Interviewer: The target is the bacterial co-chaperonin GroES: MEIKPLGDRVLLKPMEEEEKTKSGIVIPDTAKEKPQKGKVLAVGTGRTLDNGTRVPLEVQVGDIVVFSKYAGTEVKVDGEEYLIVSERDILAVVGHEN

The starting design is an antibody Fv, with heavy (HC) and light (LC) chains each numbered sequentially: VH: DVQLQESGPGLVKPSQSLSLTCSVTGYSVASVYLWNWIRQFPGNKLEWMGYIPLHDSTSYNPSLKNRVSITRDTSKNQFFLKLNSVTAEDTARYYCTRTGIRTSYWGQGTLVTVSA VL: DIVMTQSQKFMSTSVGDRVSITCKASQNVDGELAWYQQKPGQSPKLLIYSASRRYTGVPDRFTGSGSGTDFTLTINNMKSEDLADYFCQQDYGKYNTFGAGTKLELK

Predicted starting complex, target first:
Amino acid sequence: MEIKPLGDRVLLKPMEEEEKTKSGIVIPDTAKEKPQKGKVLAVGTGRTLDNGTRVPLEVQVGDIVVFSKYAGTEVKVDGEEYLIVSERDILAVVGHEN
Amino acid sequence: DVQLQESGPGLVKPSQSLSLTCSVTGYSVASVYLWNWIRQFPGNKLEWMGYIPLHDSTSYNPSLKNRVSITRDTSKNQFFLKLNSVTAEDTARYYCTRTGIRTSYWGQGTLVTVSA
Amino acid sequence: DIVMTQSQKFMSTSVGDRVSITCKASQNVDGELAWYQQKPGQSPKLLIYSASRRYTGVPDRFTGSGSGTDFTLTINNMKSEDLADYFCQQDYGKYNTFGAGTKLELK
């Protein structure tokens, strides 16, 4: 199956959260939201503004991003679940090794 | 079943380019999976060389200093490795792999020797 | 680069033993850690993905644990067919890296 995110959408590989026995850290500003991390596998061509100008996404393939856990749509491929999220639901790019 | 098979010359002269083909059966290379090249040196050290994901936004090991190129031909269901300016230090067994969230498929590997 | 360190290059063990192989990441990799087994003449085979999940067909005597920077592969009730090289690998960062491997040998 070939998947091409459209517009400002991003295809993510979801990442495992830490084990429960490691930490009970609550994220204060989003306590009722439980952010998730994902690796960017594909990006759309960008958002089109009202004047027709296309704004490219800031995230790149290979980035690790933090996003709202309930955001996006699951896409299942061979029993593996991927996510398509809007860039607007991406909260941060996690610093990655260079 | 998904199968990956490496092919290409087993002997390459220094300063030339190493070119390998991974032929994939049982699954399309135009998929959400990551299609990797990984090599194993004498002494068993493994080195990830790079992958080609969906939409050809490749990622490469920076230790290869832009010598590496990975491409894909979906009509043949193949992906390729090109490594430029090889030296004896590039002598290794080269594997192609497909990685997903919970799966990792490897070819048998092909030995490439770089020697005059 | 995220450096993966397997400080034990060789481990001597006996059939029936409990064996623990360690892997340490130079930076946090959350749970994005895999373990591979490689026997002579074979390609590496996936044992553990996501730090602690067994791949299909892997016996339950193999367990993975840890997160962040410190990871362990444990083999309970060591069997002769478990003599192999074991590699950890992270795929958290932009670039993947492997540990140098740990070879299990009989005493």
């Amino acid at each position: 199956m070939e998947i091409k995110p459209l517009g400002d959408r991003v295809l993510l590989k979801p990442m495992e959260e830490e084990e429960k026995t490691k930490s009970g850290i609550v994220i204060p500003d989003t306590a009722k939201e439980k952010p998730q991390k994902g690796k960017v596998l594909a990006v759309g061509t960008g958002r089109t503004l009202d004047n027709g100008t296309r704004v490219p996404l800031e995230v790149q393939v290979g980035d690790i991003v933090v996003f709202s856990k309930y955001a996006g749509t699951e896409v299942k491929v061979d029993g593996e679940e991927y996510l398509i999220v809007s860039e607007r639901d991406i909260l941060a790019v996690v610093g990655h090794e260079n | 079943d998904v199968q990956l098979q490496e092919s290409g010359p087993g002997l390459v002269k220094p300063s030339q380019s190493l070119s390998l083909t991974c032929s994939v059966t049982g699954y399309s290379v135009a998929s959400v999976y990551l299609w990797n090249w990984i090599r194993q040196f004498p002494g068993n050290k493994l080195e990830w060389m790079g992958y080609i994901p969906l939409h050809d936004s490749t990622s490469y090991n920076p230790s290869l200093k832009n010598r590496v190129s990975i491409t894909r031909d979906t009509s043949k269901n193949q992906f390729f490795l090109k490594l430029n300016s090889v030296t004896a230090e590039d002598t290794a067994r080269y594997y192609c792999t497909r990685t997903g969230i919970r799966t990792s498929y490897w070819g048998q590997g092909t030995l490439v020797t770089v020697s005059a | 680069d995220i450096v993966m360190t397997q400080s034990q290059k060789f481990m001597s063990t006996s059939v029936g033993d409990r064996v623990s192989i360690t892997c340490k990441a130079s930076q946090n990799v959350d749970g994005e850690l895999a373990w591979y087994q490689q026997k002579p003449g074979q390609s590496p085979k996936l044992l553990i993905y996501s730090a602690s999940r067994r791949y299909t067909g892997v016996p339950d005597r193999f367990t993975g644990s840890g997160s962040g920077t410190d990871f362990t592969l444990t083999i309970n009730n060591m069997k002769s067919e478990d003599l192999a090289d074991y590699f950890c690998q992270q795929d958290y960062g932009k670039y993947n890296t492997f540990g140098a491997g740990t070879k299990l040998e009989l005493k």

How does it sit?

Designer: The HC loops cover the target's Ile3, Leu11, Leu41, Val61 and Tyr82 and hydrogen-bond to its acidic Asp78 and Glu80. The LC forms salt bridges with target Lys13, Glu16 and Lys37. All structures and binding outcomes here are computed, not measured.

Interviewer: Would LC p.Gly31Asn with LC p.Arg53Phe make it bind any differently?

Designer: Yes, more weakly, by prediction. LC Gly31 grazes target Glu16, and LC Arg53 forms a salt bridge with it. Phenylalanine cannot pair with that charge, a plausible cost, though the mutant has no reliable pose and either mutation could be responsible.

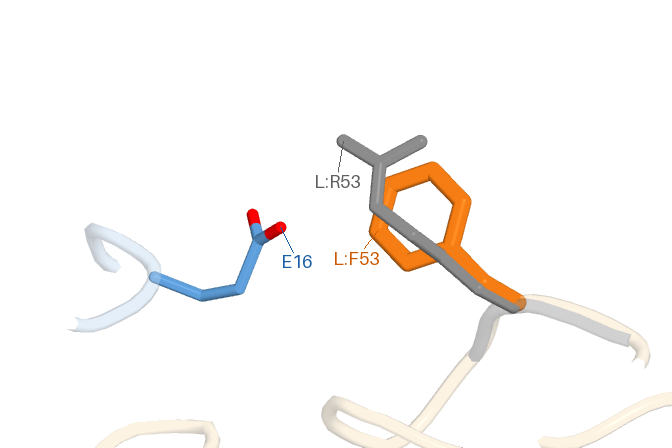
LC p.Arg53Phe near target Glu16, overlaid on the earlier pose, with the old side chain gray, the new one orange and target residues blue. Only one of the repeated predictions is pictured each time, with dashes for its possible hydrogen bonds; a bond that most other predictions lack is treated as absent in the text.

Interviewer: Is binding lost with HC p.Tyr33Ile?

Designer: Yes, predicted binding declines. HC Tyr33, in CDR-H1, hydrogen-bonds to target Asp78, and isoleucine has no polar group to offer. The mutant's placement is uncertain, but that bond probably matters.

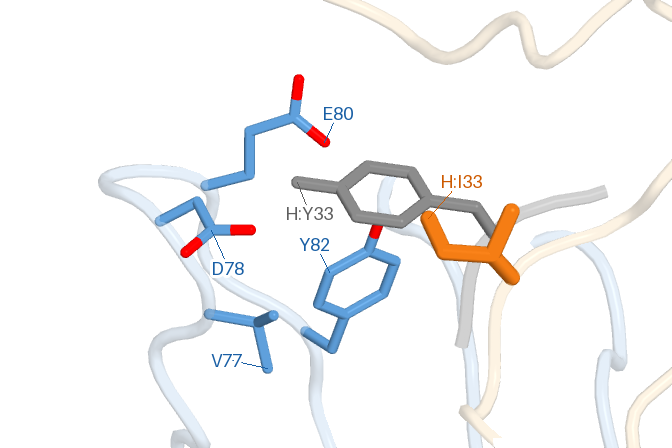
HC p.Tyr33Ile overlaid on the earlier pose, near target Asp78 and Tyr82.

Interviewer: Is HC p.Val32Tyr with HC p.Arg102Lys a neutral change?

Designer: No, it's predicted to be detrimental. HC Val32 nestles among target Ile3, Leu11, Val77 and Tyr82, where tyrosine may be too bulky. HC Arg102 holds target Glu80 partly through its backbone, which lysine shares. With no dependable pose, crowding remains a guess.

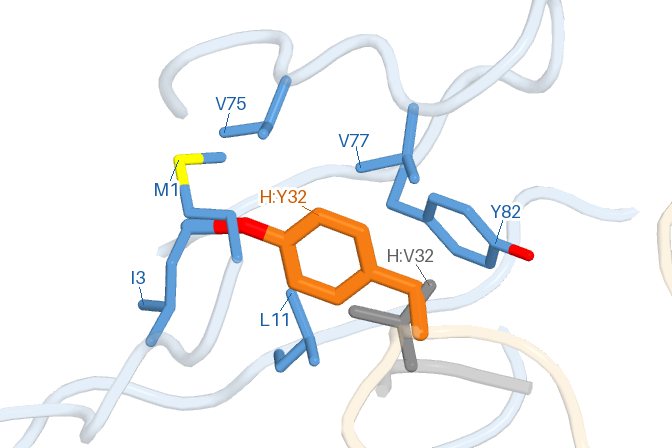
HC p.Val32Tyr among target Ile3, Leu11, Val77 and Tyr82.

Interviewer: Is HC p.Gly100Val with LC p.Ser52Tyr deleterious?

Designer: Yes, deleterious in the prediction, and the pose becomes unclear. HC Gly100, in CDR-H3, skims target Lys13, Glu80 and Tyr82, while LC Ser52 has no stable contact. A branched valine might strain the loop, but the tyrosine isn't excluded.

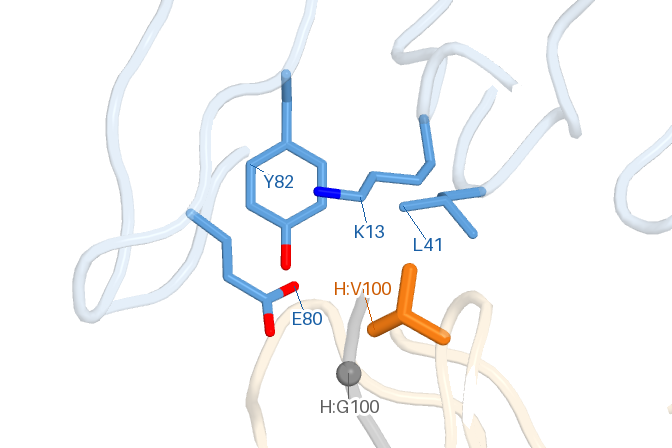
HC p.Gly100Val near target Lys13, Glu80 and Tyr82.

Interviewer: Would you expect HC p.Ile101Tyr with HC p.Arg102Lys to help engagement?

Designer: No, I'd expect them to hinder it. HC Ile101 fits against target Lys13, Glu80 and Tyr82, and both HC positions bond to Glu80 through their backbones. An aromatic ring could displace this stretch, although the mutant can't be placed well enough to tell.

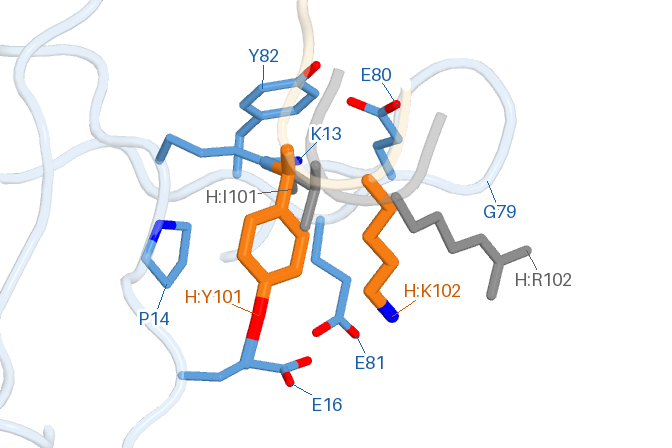
HC p.Ile101Tyr and HC p.Arg102Lys near target Lys13, Glu80 and Tyr82.

Interviewer: Is HC p.Ile101Lys with LC p.Lys94Tyr harmful or helpful?

Designer: Harmful, the prediction suggests, with no trustworthy pose. Lysine at HC 101 might suit target Glu80, but it brings positive charge near target Lys13 and gives up a compact hydrophobic shape. LC Lys94, which rests on target His96, changes too, so the cause is ambiguous.

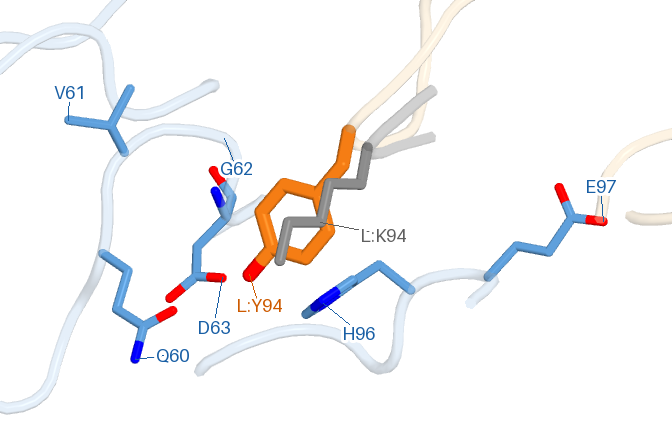
LC p.Lys94Tyr overlaid on the earlier pose, near target His96 and Glu97.

Interviewer: Would HC p.Tyr33Lys alter binding?

Designer: Yes, it's predicted to weaken it. Lysine could in principle pair with target Asp78, yet no convincing pose emerges. Since isoleucine also falls short, I infer that the site favors tyrosine's hydroxyl held in place by a rigid ring.

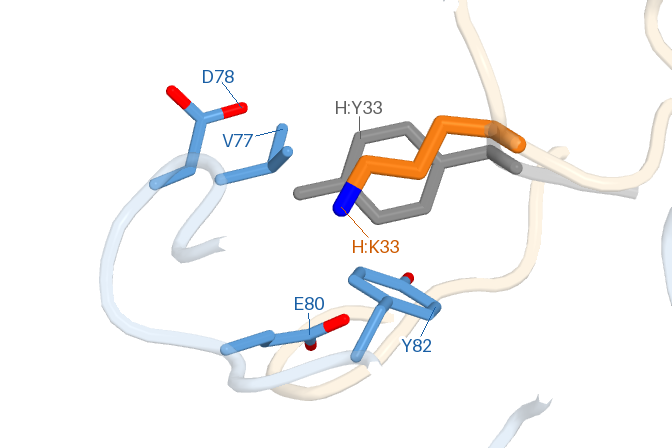
HC p.Tyr33Lys overlaid on the earlier pose, near target Asp78 and Glu80.

Interviewer: With HC p.Val32Ile and HC p.Arg102Lys, is binding lost?

Designer: No, the prediction is a gain, and this becomes the best design so far. HC Ile32 keeps target Leu11, Val77 and Tyr82, though not Ile3. HC Lys102 retains the Glu80 contacts and adds a hydrogen bond to the backbone of target Gly79, while LC Tyr92 picks up target His96. Neither mutation earns sole credit, but the same lysine accompanied HC Tyr32 earlier, so isoleucine suits that hydrophobic patch better than tyrosine.

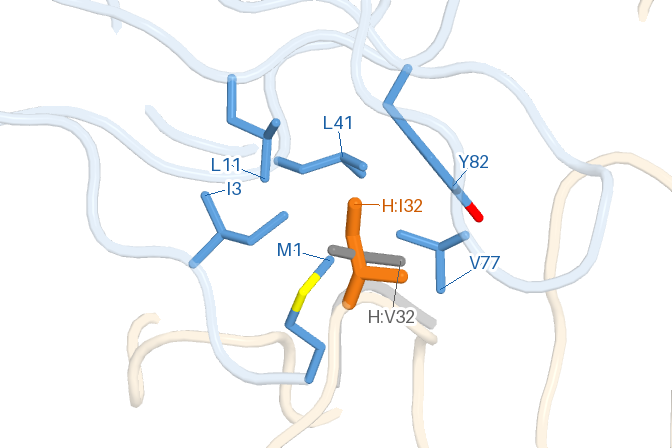
HC p.Val32Ile among target Leu11, Val77 and Tyr82.

Interviewer: On that background, is HC p.Ser57Arg with LC p.Glu32Asp neutral?

Designer: No, it's predicted to be strongly detrimental. HC Ser57 lies against target Val61, an awkward neighbor for a long, charged arginine. LC Glu32 now bridges to target Lys13 and touches Met15, and the shorter aspartate may not reach. The pose is too uncertain to choose between these explanations.

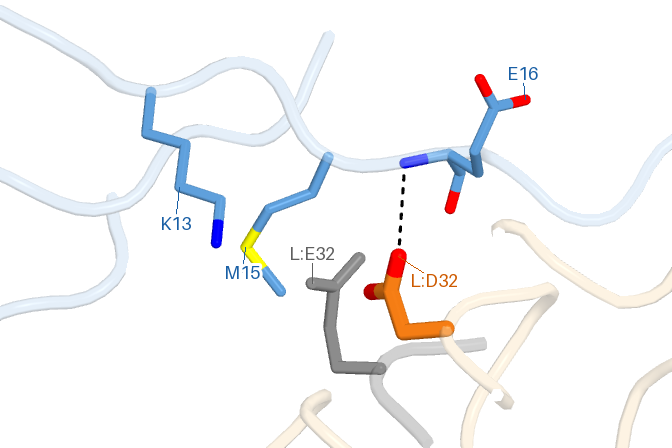
LC p.Glu32Asp near target Lys13, Met15 and Glu16.

Interviewer: Is HC p.Tyr33Val with LC p.Ser50Asn deleterious?

Designer: Yes, it's modelled as deleterious. HC Val33 loses the bond to target Asp78 and only brushes Tyr82, and HC His55 loses its bond to the target Ile3 backbone. LC Asn50 sits closer against target Glu16 than serine did, and some hydrophobic contacts appear elsewhere, apparently without compensating. This fits the other replacements of HC Tyr33.

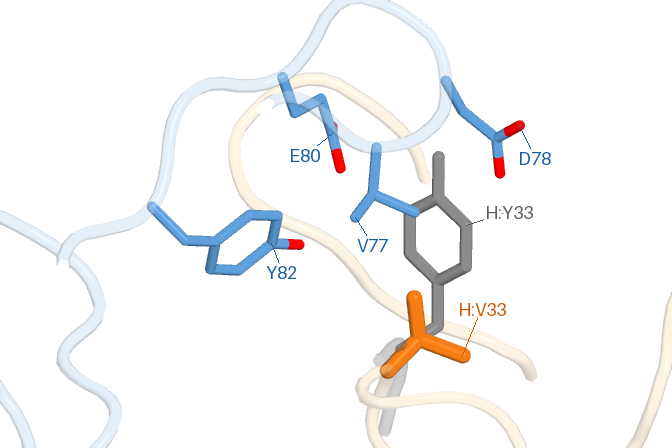
HC p.Tyr33Val near target Asp78 and Tyr82.

Interviewer: Would you expect HC p.Leu54Tyr with LC p.Arg53Tyr to help?

Designer: No, they're predicted to hinder engagement badly, leaving no settled pose. HC Leu54 leans on target Glu2 and Ile3, where a ring may not fit. LC Tyr53 also forfeits arginine's salt bridge to target Glu16, so both chains may suffer.

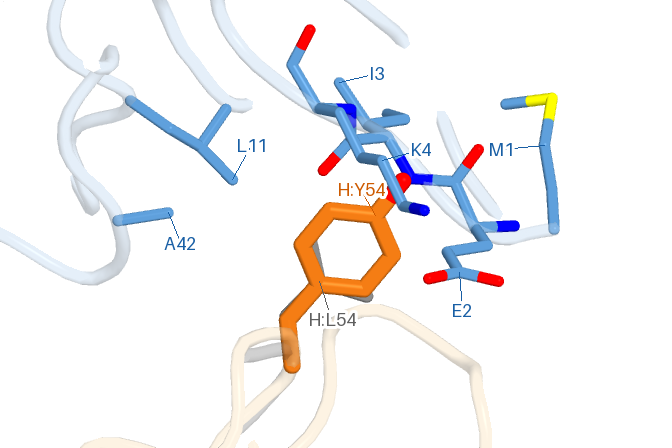
HC p.Leu54Tyr overlaid on the earlier pose, near target Glu2 and Ile3.

Interviewer: Is LC p.Gly31Ala with LC p.Tyr55His harmful or helpful?

Designer: Helpful, by prediction, so both carry forward into the best design so far. LC Ala31 only grazes target Glu16, as glycine did, and neither residue at LC 55 makes a lasting contact. Elsewhere, HC Ile32 and HC Pro53 gain target Ile3 and Val61 respectively, while HC His55 loses its Ile3 bond and LC Tyr92 leaves target His96. These contacts don't clearly explain the gain.

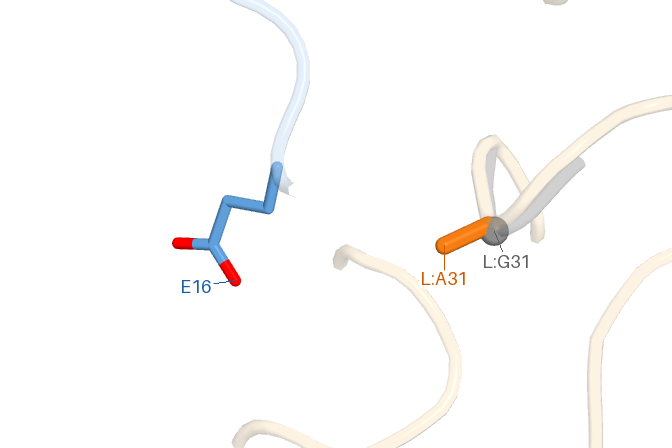
LC p.Gly31Ala beside target Glu16.

Interviewer: Would HC p.Leu54Trp with LC p.Glu32His leave it binding any differently?

Designer: Yes, far more weakly, as modelled. Tryptophan is much bulkier than HC Leu54, which touches target Ile3. Histidine lacks the negative charge that LC Glu32 offers target Lys13. Either could matter, and no credible pose separates them.

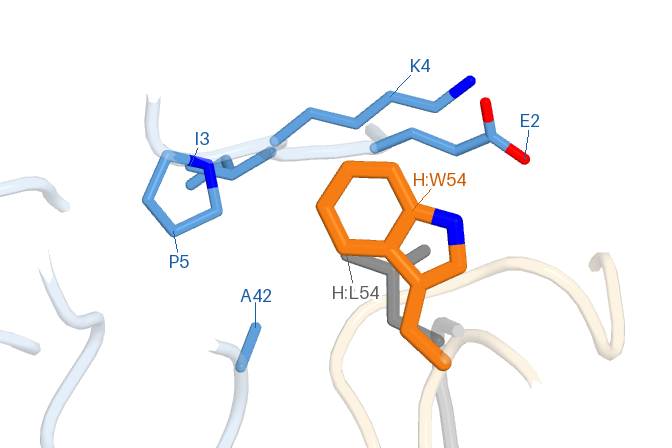
HC p.Leu54Trp near target Glu2, Ile3 and Lys4.

Interviewer: Is binding lost with HC p.Pro53Leu?

Designer: No, predicted binding rises greatly, making this the best design so far. In CDR-H2, proline touches target Val61, whereas leucine spans both Val61 and Leu41. HC His55 regains its bond to the target Ile3 backbone, and HC Ile32 forms a backbone hydrogen bond with target Met1, though it lets go of Ile3. Leucine probably fills the hydrophobic surface better, and removing proline may let the loop settle.

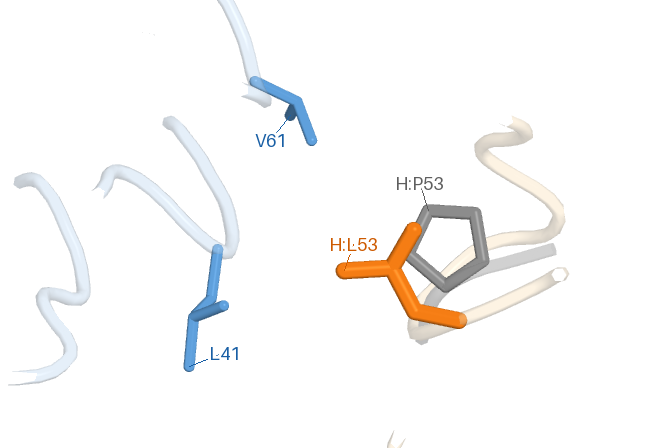
HC p.Pro53Leu beside target Leu41 and Val61.

Interviewer: Is HC p.His55Leu with HC p.Gly100Leu neutral?

Designer: No, it's highly detrimental in the prediction. HC Leu55 still touches target Glu2 and Lys4, but trades histidine's Ile3 bond for a backbone bond to Glu2. HC Leu100 reaches target Leu41 and Tyr82, while neighboring HC Ile101 loses target Glu80 and HC Ile32 loses target Met1. New salt bridges form, from HC Arg72 to target Glu2 and HC Lys102 to Glu80, but they seem not to repay the lost hydrogen bonds.

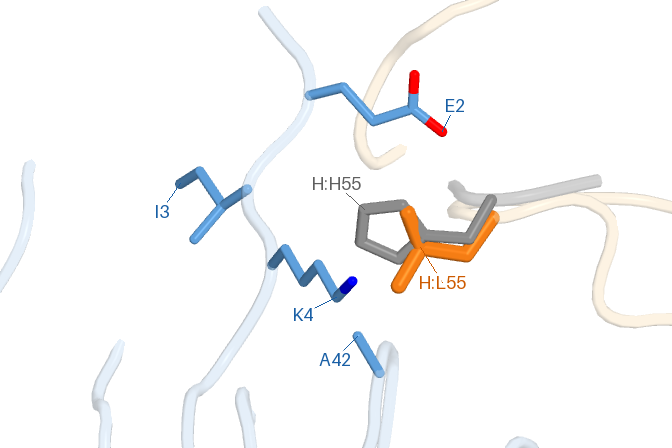
HC p.His55Leu near target Glu2, Ile3 and Lys4.

Interviewer: Is LC p.Asn28Thr deleterious?

Designer: No, it's predicted to be neutral, and it isn't kept. LC Asn28 has only a glancing contact with target Lys37, and threonine has no steady one. This CDR-L1 position looks peripheral.

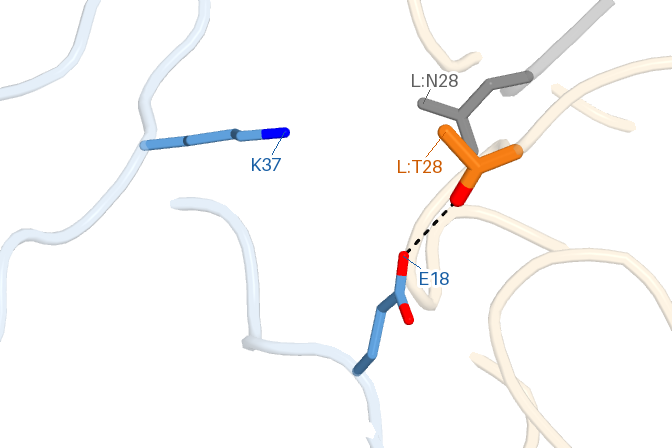
LC p.Asn28Thr near target Glu18 and Lys37.

Interviewer: Would you expect HC p.His55Glu to help?

Designer: No, I'd expect it to hinder engagement. Histidine rests against target Glu2 and Lys4 and bonds to the Ile3 backbone. Glutamate loses those contacts and puts negative charge beside Glu2. Repulsion probably contributes, though the missing Ile3 bond is what it shares with the leucine mutant.

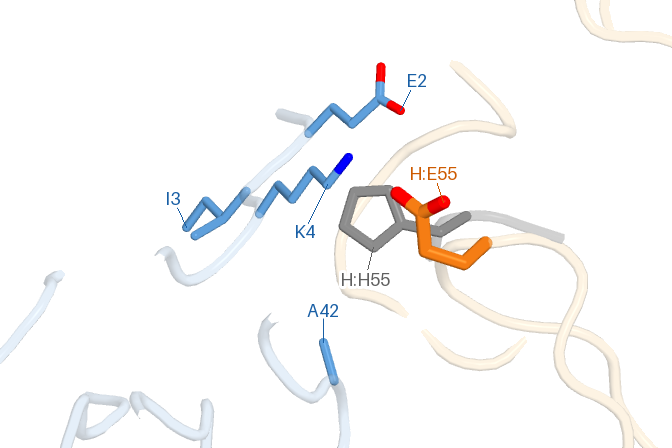
HC p.His55Glu near target Glu2, Ile3 and Lys4.

Interviewer: Is HC p.Gly100Lys with LC p.Arg53Pro harmful or helpful?

Designer: Very harmful, according to the prediction, and the pose is unresolved. Lysine adds bulk where HC Gly100 skims target Glu80 and Tyr82. Proline removes the salt bridge to target Glu16 and may distort CDR-L2. Both positions fare poorly whenever changed, but always alongside another mutation.

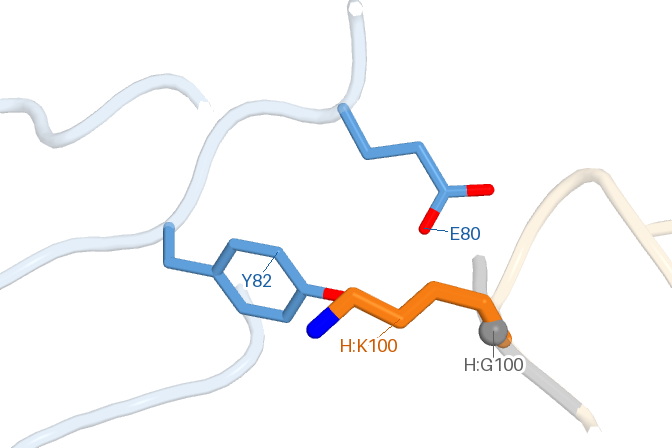
HC p.Gly100Lys overlaid on the earlier pose, near target Glu80 and Tyr82.

Interviewer: Which design is best overall?

Designer: The one combining HC p.Val32Ile, p.Pro53Leu and p.Arg102Lys with LC p.Gly31Ala and p.Tyr55His. It has a confidently modelled interface and is predicted to bind far better than the start.

Its sequence is: VH: DVQLQESGPGLVKPSQSLSLTCSVTGYSVASIYLWNWIRQFPGNKLEWMGYILLHDSTSYNPSLKNRVSITRDTSKNQFFLKLNSVTAEDTARYYCTRTGIKTSYWGQGTLVTVSA VL: DIVMTQSQKFMSTSVGDRVSITCKASQNVDAELAWYQQKPGQSPKLLIYSASRRHTGVPDRFTGSGSGTDFTLTINNMKSEDLADYFCQQDYGKYNTFGAGTKLELK

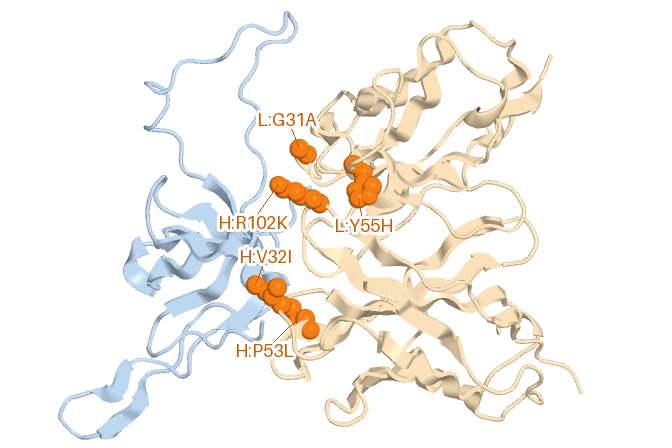
The whole final complex, with the target pale blue, the binder pale orange and side chains that differ from the start as orange spheres.

Interviewer: So what does this target want from a binder?

Designer: The predictions favor aliphatic side chains on its hydrophobic patches: leucine at HC 53 against target Leu41 and Val61, and isoleucine at HC 32 against target Leu11, Val77 and Tyr82. They also favor specific hydrogen bonds, from HC Tyr33 to target Asp78, HC His55 to the target Ile3 backbone, and HC 101 to 103 to target Glu80.

With less certainty, since the evidence comes from paired mutations, they favor keeping HC Gly100 small, HC Ser57 as it is, and the salt bridges from LC Glu32 to target Lys13 and LC Arg53 to target Glu16. They lean against large aromatics at HC 32, 54 and 101, and against an acid at HC 55, next to target Glu2.